A phenylalanine on the target's C-terminal helix stood at the heart of this site, with other aromatic side chains close by and several hydrophobic residues of the binder gathered around it. The target was a LysR family transcriptional regulator substrate-binding protein from Ruminococcus gnavus, possibly a single domain of it, and the binder was a 69-residue minibinder.

Target sequence: MYTANADQIRQRMDEGLSDIGLLLEPSDIEQYEYIRMPVTEKWAAIVPSCVPLAKRNSVTAEELAKVPVIMPSRKKVHAEVANWFGKHYEHLNIAAVSNLSTNSALLVEAGLGYALTTEGALPFLKESRIRMIPLSPELTATSVLAWKRQLPFSSATEHFLEFFRKKVEDQ

Starting binder: GLEVGELRVSPDDPVIFRSEDGGEVVFSDFLEMEVEFRPADDNNPSQLIIKLTDRETGETYTARFSIAI

A model of the two together, with the target as the first chain:
Amino acid sequence: MYTANADQIRQRMDEGLSDIGLLLEPSDIEQYEYIRMPVTEKWAAIVPSCVPLAKRNSVTAEELAKVPVIMPSRKKVHAEVANWFGKHYEHLNIAAVSNLSTNSALLVEAGLGYALTTEGALPFLKESRIRMIPLSPELTATSVLAWKRQLPFSSATEHFLEFFRKKVEDQ
Amino acid sequence: GLEVGELRVSPDDPVIFRSEDGGEVVFSDFLEMEVEFRPADDNNPSQLIIKLTDRETGETYTARFSIAI
């Protein structure tokens, strides 16, 4: 499995190194064909297990504005998280920006701050020095399975995409 | 069943599911498709899973996608 953010996956598709990718929205997909997944992702904070926030059922923008945060680096997702912070974003202590959720988790474990990512970005952290805490209010995102059509697809490829679309719609 | 190491979708080639053991299956009308949205668990992030079953042999092929953020 190749681990990359949505910009890196799109670049690989543009270069012909990957055929298809599953990308979190918002993403620059105007030049791609895609099928939107019928399920949503929820944003969350990765916090050190030893801090009081680790025992909370949720965390607010005001609370996160009081600690160093690690933001996603991809511009469109950063803007979504910034919008969620609202008025608190102006004075946010952004200790780092990170390309990958796995790198964000390592930075939290190293004590650099509290990271923003989606709940589904990582396996469960049940035995880790870090914890994942849902945001309040909830911030959600959709995802798309995307591909670049540059030439007519073969009959087999068209049948695969048709079957896949129908299966997704029936969910 | 075989785990698919790569799913290829290309205008020039048929859809090919390749196992990590080197086996290949070309998508056809004889393959039955299941699509699953699996939430994160102890070992994996959230995944989109595409499972193909050969109606004649019962063999399965599975492709897994994680959401790129």

Every structure and outcome here reflects a computed view of the interface, and none was measured in a laboratory.

That phenylalanine was F160. In the starting model, binder residues L7, V15, F17, F27 and M33 all touched it, while the binder's C-terminal tail lay along the target strand carrying L22 and L24. A script chose the mutations, and each candidate was compared with the baseline, the best design up to that point. Throughout, mutated residues belong to the binder, and the partners they touch belong to the target.

The first candidate carried P14E, in a loop where the proline only grazed S154 and T157. When binding to the target was examined, the prediction was a gain, and this candidate became the baseline. The glutamate made similarly faint contacts, now including A156, while binder F30 settled against H159 and F163 and binder F27 left H159 and F160. With so little direct contact, the benefit may have come from freeing the backbone of the proline ring.

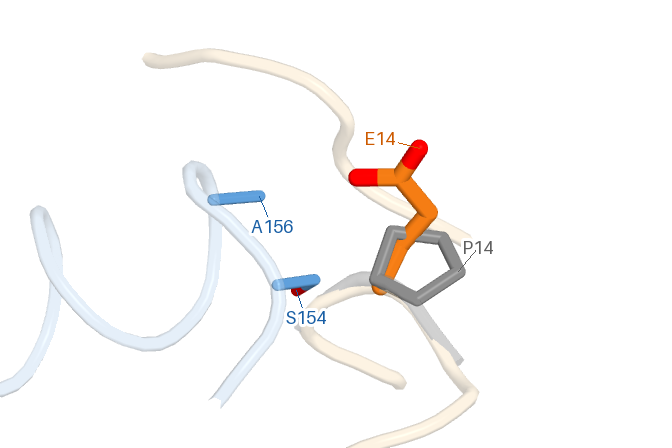
P14E is shown near target S154 and A156, with the old side chain gray, the new one orange and the target's residues blue. In every panel, a dashed line is a polar contact in that particular model; the text follows the consensus of the predictions, so the two can differ.

Next came A40V, at a loop alanine that rested against F124. The predicted effect was weaker binding. The valine reached P123 as well as F124, but elsewhere binder F30 lost H159 and F163 as binder F27 moved in against F160 and F163. A branched side chain may have nudged the binder out of its earlier seating.

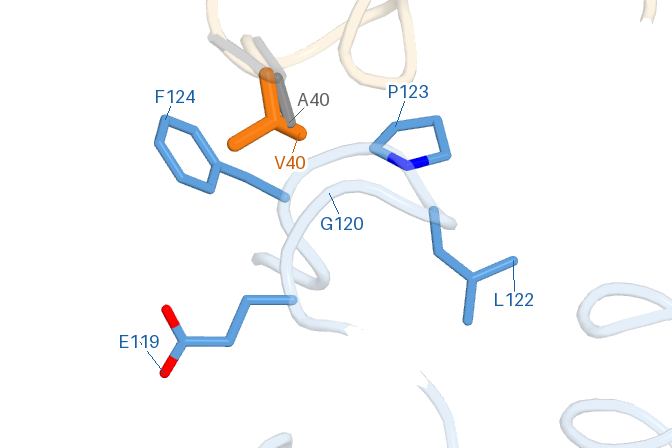
A40V is shown with target E119, G120, L122, P123 and F124.

F30I replaced a loop phenylalanine that lay against H159, F160 and F163. The mutation was predicted to be unfavorable for binding. Isoleucine kept only the contact with F160, probably because a compact aliphatic side chain could not span this aromatic patch as a broad ring had.

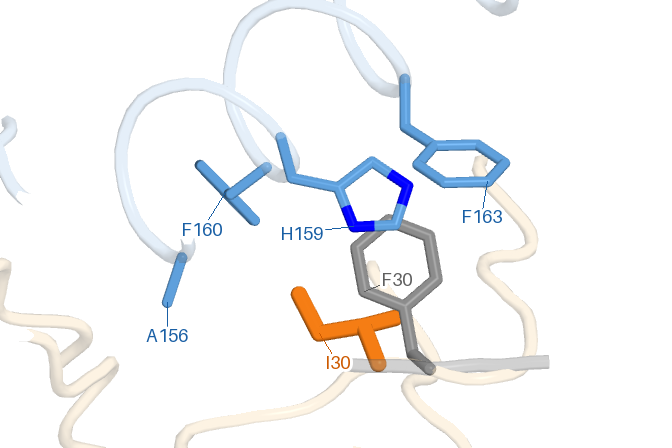
F30I is shown with target A156, H159, F160 and F163.

P11F altered a loop proline that touched Q150 and F153. In the prediction, the change seemed to hurt. The phenylalanine retained Q150 but not F153, and binder F30 again came away from H159 and F163. The proline may have given the loop a shape that the larger residue could not reproduce.

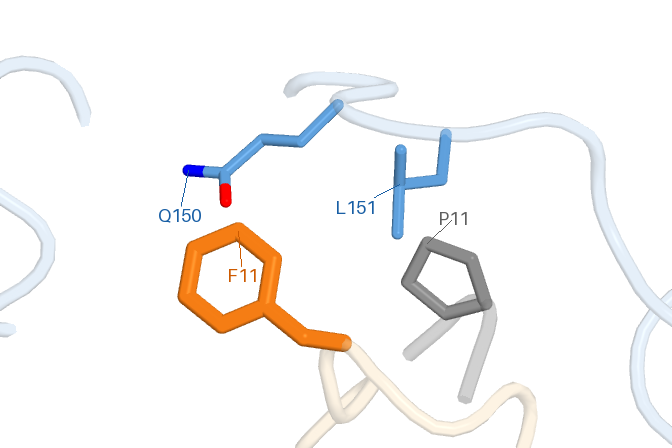
P11F is shown with target Q150 and L151, the old binder laid onto the new pose.

One candidate combined E20D, V35K, D42T and N44R. Among the loop residues, E20 had no lasting partner, D42 formed a salt bridge with K126, and N44 brushed L122 and P123. V35, on the third strand, lay against F164 and K167 and made a backbone hydrogen bond to Q171. Predicted engagement with the target faded sharply, and the complex could no longer be modelled with confidence. A lysine beside F164 and the positive K167 is a plausible culprit, as is the removal of the acid that paired with K126, but neither was tested alone.

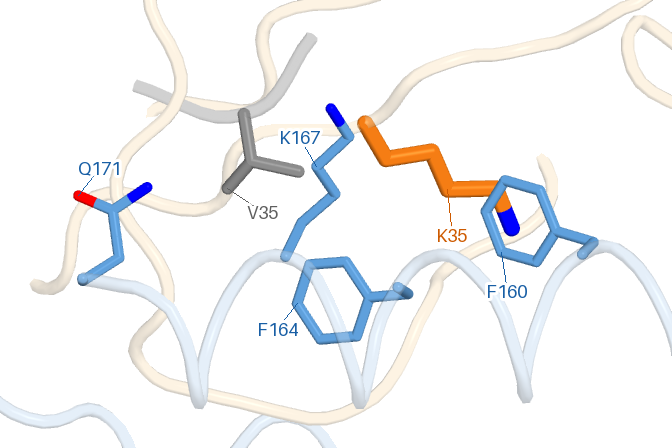
V35K is shown with target F160, F164, K167 and Q171, the variant laid onto the earlier design's pose.

Another group comprised D13G, V15L, F65L and I69Q. In the loop, D13 made backbone hydrogen bonds to S154 and T157, and V15 touched F160. F65, on the fifth strand, covered I20, L22 and L145, while the terminal I69 lay on L24 and T118 with its backbone bonded to R74. Binding was computed to improve on the baseline, and all four mutations were carried forward.

G13 added a backbone-to-backbone bond with S154, L15 engaged T157 along with F160, and L65 kept only L22. Q69 retained the bond to R74, hydrogen-bonded to T118 and touched A121. Near the N-terminus, binder G5 paired with the backbone of L22 and binder E6 formed a salt bridge with R12. Better hydrogen bonding may have outweighed the lost hydrophobic contacts, though no single mutation can take the credit.

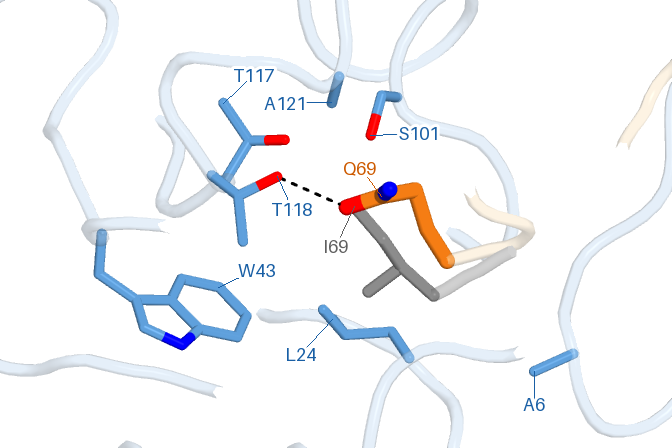
I69Q is shown with target A6, L24, W43, S101, T117, T118 and A121.

E6R reversed the charge of that loop glutamate, which touched I9 and hydrogen-bonded to S18 besides pairing with R12. Predicted binding became neither stronger nor weaker, so the baseline stood. The arginine sat near the like charge of R12 but found Y2 and a salt bridge with D19. Binder G5 and L7 lost backbone bonds, while L7 gained F160 and binder V9 gained I20 and T157. The segment apparently traded one arrangement for a comparable one.

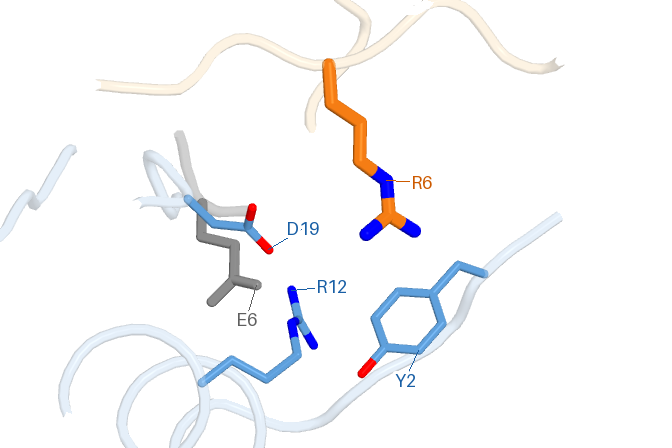
E6R is shown with target Y2, R12 and D19, the old binder laid onto the new pose.

G13S put a side chain on the glycine whose backbone bonded to S154 and T157. It was unfavorable for predicted binding. The serine kept those bonds, added one to the backbone of P152 and touched F153 and S154, although binder E14 lost its contact with S154. The mostly richer contacts do not explain the loss; the loop may have favored a backbone shape that glycine adopts more easily.

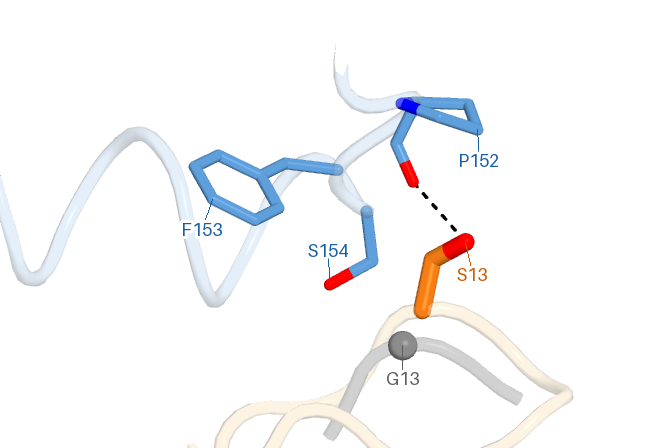
G13S is shown with target P152, F153 and S154.

E6V placed a small hydrophobic residue where the glutamate met I9, R12 and S18. The change seemed to do nothing to predicted binding, and it was not kept. Valine found no regular partner, and binder L7 and V9 made the same new contacts as with arginine. The salt bridge to R12 thus appeared dispensable in this baseline, perhaps because the neighbors could compensate.

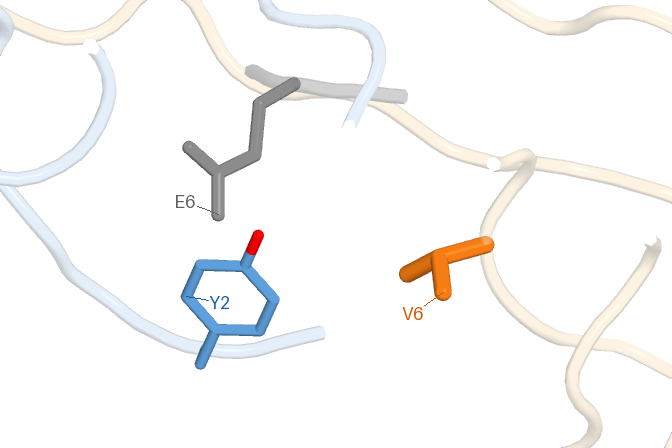
E6V is shown with target Y2, the old binder laid onto the new pose.

V4A, L15F, V35I and I50D arrived together. V4 had touched Y2, T3 and A4, and L15 had met T157 and F160. On the strands, V35 lay against F164 and K167, and I50 against F160 and F164. This variant's modelled engagement with the target dropped steeply. Binder A4 kept only T3, F15 spread onto I20 and L161, and I35 added F163, but D50 hardly reached F160. A carboxylate facing aromatic rings is costly to strip of water, which makes I50D the leading suspect, although the group did not isolate it.

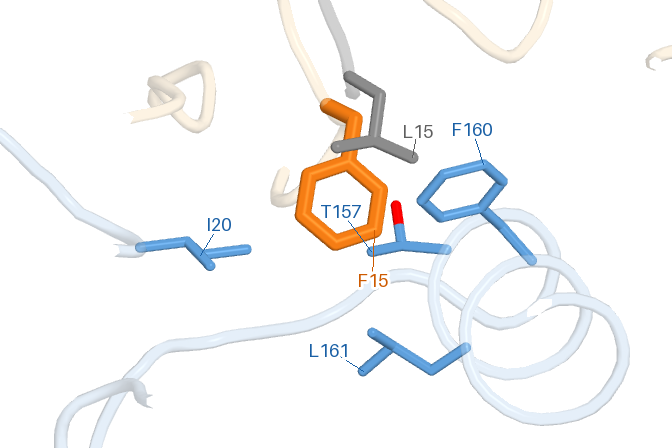
L15F is shown with target I20, T157, F160 and L161.

S66I changed a serine in the C-terminal tail that made only glancing contact with L22. The computed result for binding was a gain, and the candidate became the baseline. Isoleucine settled against Y2, while binder V4, I50 and L65 lost contacts with T3, F164 and L22, respectively. A nonpolar surface for the tyrosine ring, which serine could not offer, probably more than repaid those losses.

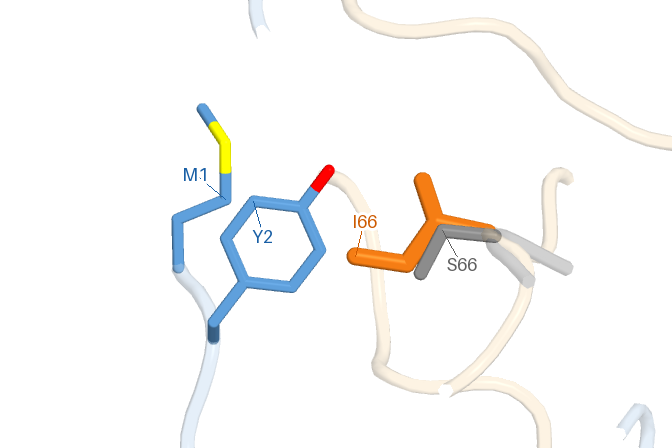
S66I is shown with target M1 and Y2.

A40V was then tried on this baseline, where the alanine still rested on F124. The expected effect was a weakening of binding. Valine touched G120, P123 and F124, but binder F27 left A156 and F160, and binder D29 lost a hydrogen bond to H159. In both backgrounds, extra bulk here came with rearrangement along the target's C-terminal helix, suggesting that alanine already fitted the space.

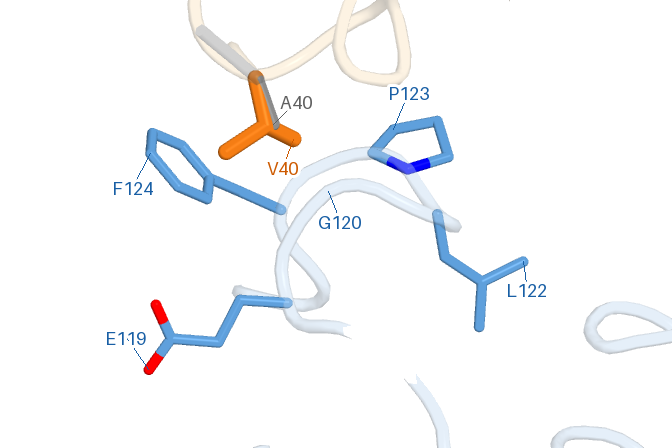
A40V is shown with target E119, G120, L122, P123 and F124.

E6Q, F27G, D41P and N43Q all fell in loops. E6 met I9, R12 and S18, F27 lay against A156 and F160, D41 paired backbone to backbone with F124, and N43 skimmed P123. The combination was predicted to be strongly unfavorable for binding. Q6 kept the same partners, with a hydrogen bond replacing the salt bridge, whereas G27, P41 and Q43 held no persistent contacts. Glycine removed a ring from the hydrophobic patch, and proline has no backbone NH to donate, so either could have contributed.

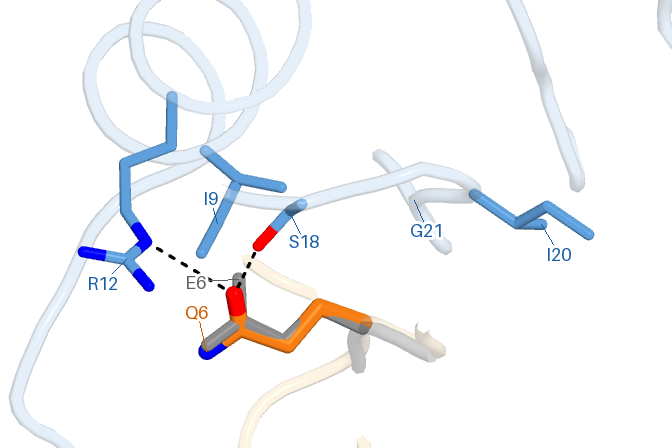
E6Q is shown with target I9, R12, S18, I20 and G21.

L15Q exchanged the loop leucine that lay on T157 and F160 and bonded to T157 through its backbone. The change seemed to hurt predicted binding badly. Glutamine made no lasting contact, and nearby binder G13 lost its backbone pairing with S154 while binder V9 lost F153. The leucine had probably anchored the whole loop, which a polar amide could not do on this largely nonpolar surface.

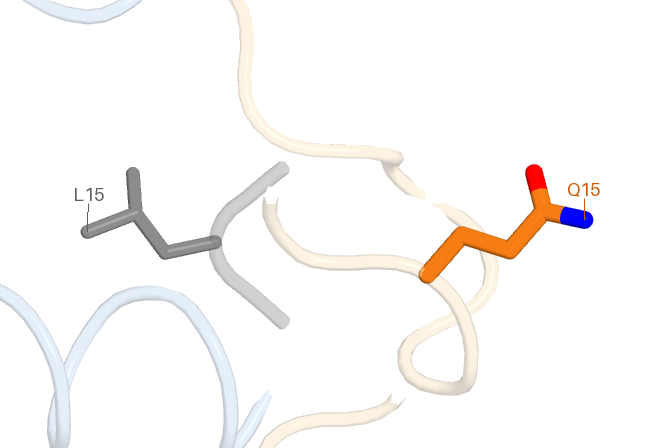
L15Q is shown with the old binder laid onto the new pose and no target residue close enough to be drawn.

D29R lengthened and reversed the charge of the loop aspartate that hydrogen-bonded to H159. Engagement with the target was predicted to diminish greatly. Arginine merely brushed A156, and binder F17 and F27 lost contacts with F160 and A156, respectively. A short hydrogen-bond acceptor seems to have suited the histidine better than a long, positive donor.

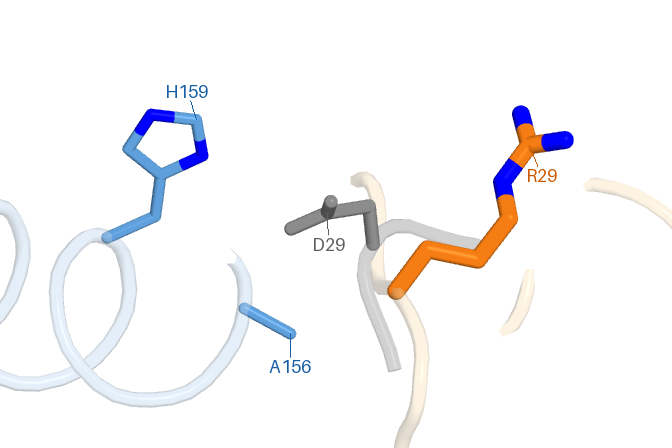
D29R is shown with target A156 and H159.

F17R, F27I, I66E and Q69L formed another candidate. F17, on the first strand, touched F160, F27 touched A156 and F160, and I66 lay against Y2. Q69 bonded to R74 and T118 and touched A121. The prediction for binding was a loss relative to the baseline. R17 had no dependable partner, I27 and E66 only grazed A156 and L22, respectively, and L69 kept just the backbone bond to R74. Every position gave something up, so the cost could not be assigned to any one of them.

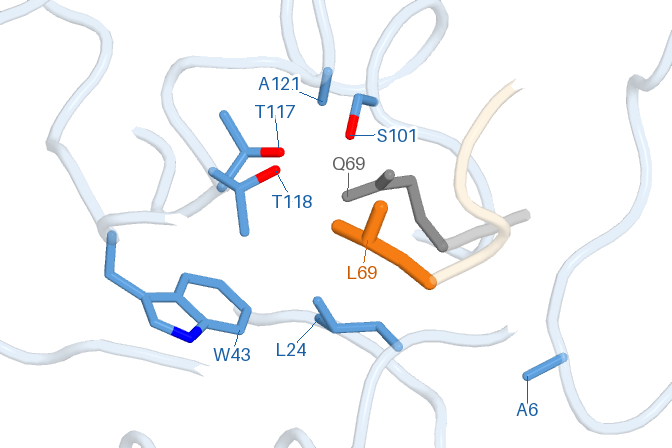
Q69L is shown with target A6, L24, W43, S101, T117, T118 and A121.

D29I offered a hydrophobic side chain in place of the aspartate bonded to H159. The computed effect was much weaker binding. Isoleucine made no sustained contact, and binder G5 and E6 lost their links to L22, I9 and R12. Since a positive and a neutral replacement both fared poorly, the shared loss of the aspartate and its hydrogen bond is a better explanation than charge reversal alone.

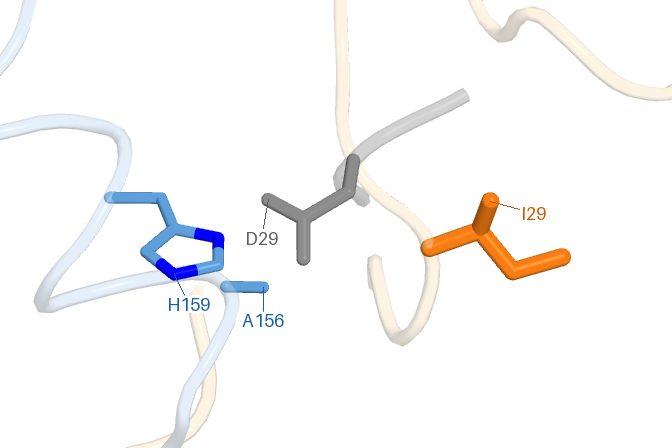
D29I is shown with target A156 and H159.

E6K put lysine in place of the glutamate that still met I9, R12 and S18. It was computed to be unfavorable for binding. Lysine only skimmed Y2 and D19, and binder G5 and L7 lost backbone bonds to L22 and D19. Those bonds had also gone with arginine and valine at no net cost, so neither they nor positive charge explain the result. Here binder L7 also lost I20, and the baseline now included S66I; either difference may have mattered.

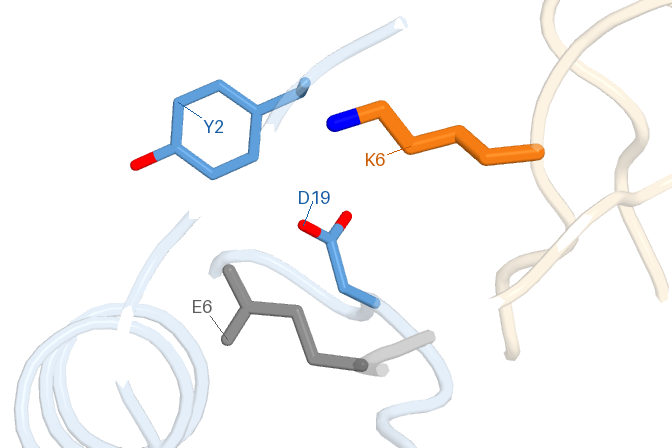
E6K is shown with target Y2 and D19, the old binder laid onto the new pose.

V9Q altered a loop valine that touched D19 and F153 and made a backbone hydrogen bond to D19. The change seemed to harm predicted binding. Glutamine preserved these contacts and added a bond to the backbone of P152, but neighboring binder R8 lost L17, S18 and its salt bridge with D19. The new bond probably did not repay that disturbance.

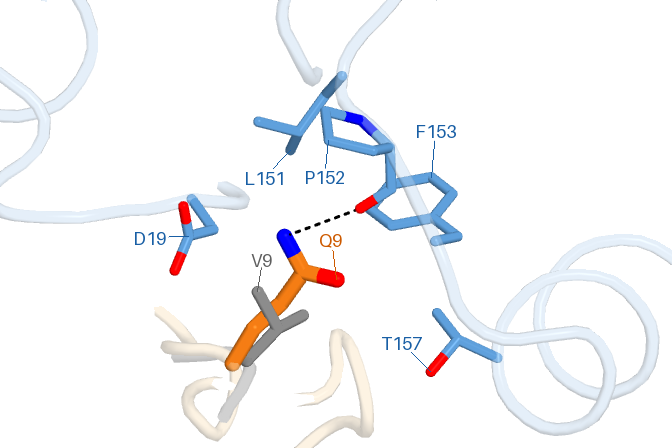
V9Q is shown with target D19, L151, P152, F153 and T157.

The best design overall was therefore the baseline established by S66I, which also carried D13G, P14E, V15L, F65L and I69Q. It was predicted to bind far better than the start, and its interface was modelled with confidence.

Final binder: GLEVGELRVSPDGELIFRSEDGGEVVFSDFLEMEVEFRPADDNNPSQLIIKLTDRETGETYTARLIIAQ

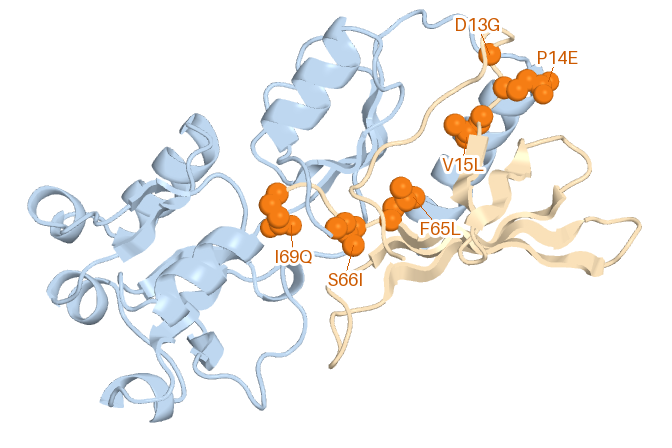
The whole final complex is shown with the target pale blue, the binder pale orange and the side chains that differ from the start as orange spheres.

Above all, the predictions favored hydrophobic cover for target F160, F163 and F164, supplied by binder L15, F17, F27, M33, V35, L48 and I50. At the edge of that patch they favored aspartate at binder 29, facing target H159. Leucine at 15 and aspartate at 29 had the strongest support, since single replacements of either caused large predicted losses.

Around this core, the predictions favored small residues at binder 13 and 40, with glycine beside target S154 and alanine beside target F124. They preferred valine to glutamine at 9, glutamate to proline at 14, and isoleucine to serine at 66, against target Y2. Backbone bonds from binder G5, L7, D41, S46 and A68 completed the modelled interface, along with binder F37 against target M37 to V39. Glutamine at 69 suited target T118, though it was never tested alone, and binder 6 was comparatively tolerant, except of lysine.

The changes to avoid, by these predictions, were polar or charged side chains facing the phenylalanine patch, smaller replacements for the rings that covered it, and extra bulk at binder 11, 13 or 40. An added contact at the mutated position often came with losses elsewhere, so each mutation had to be judged by the whole interface.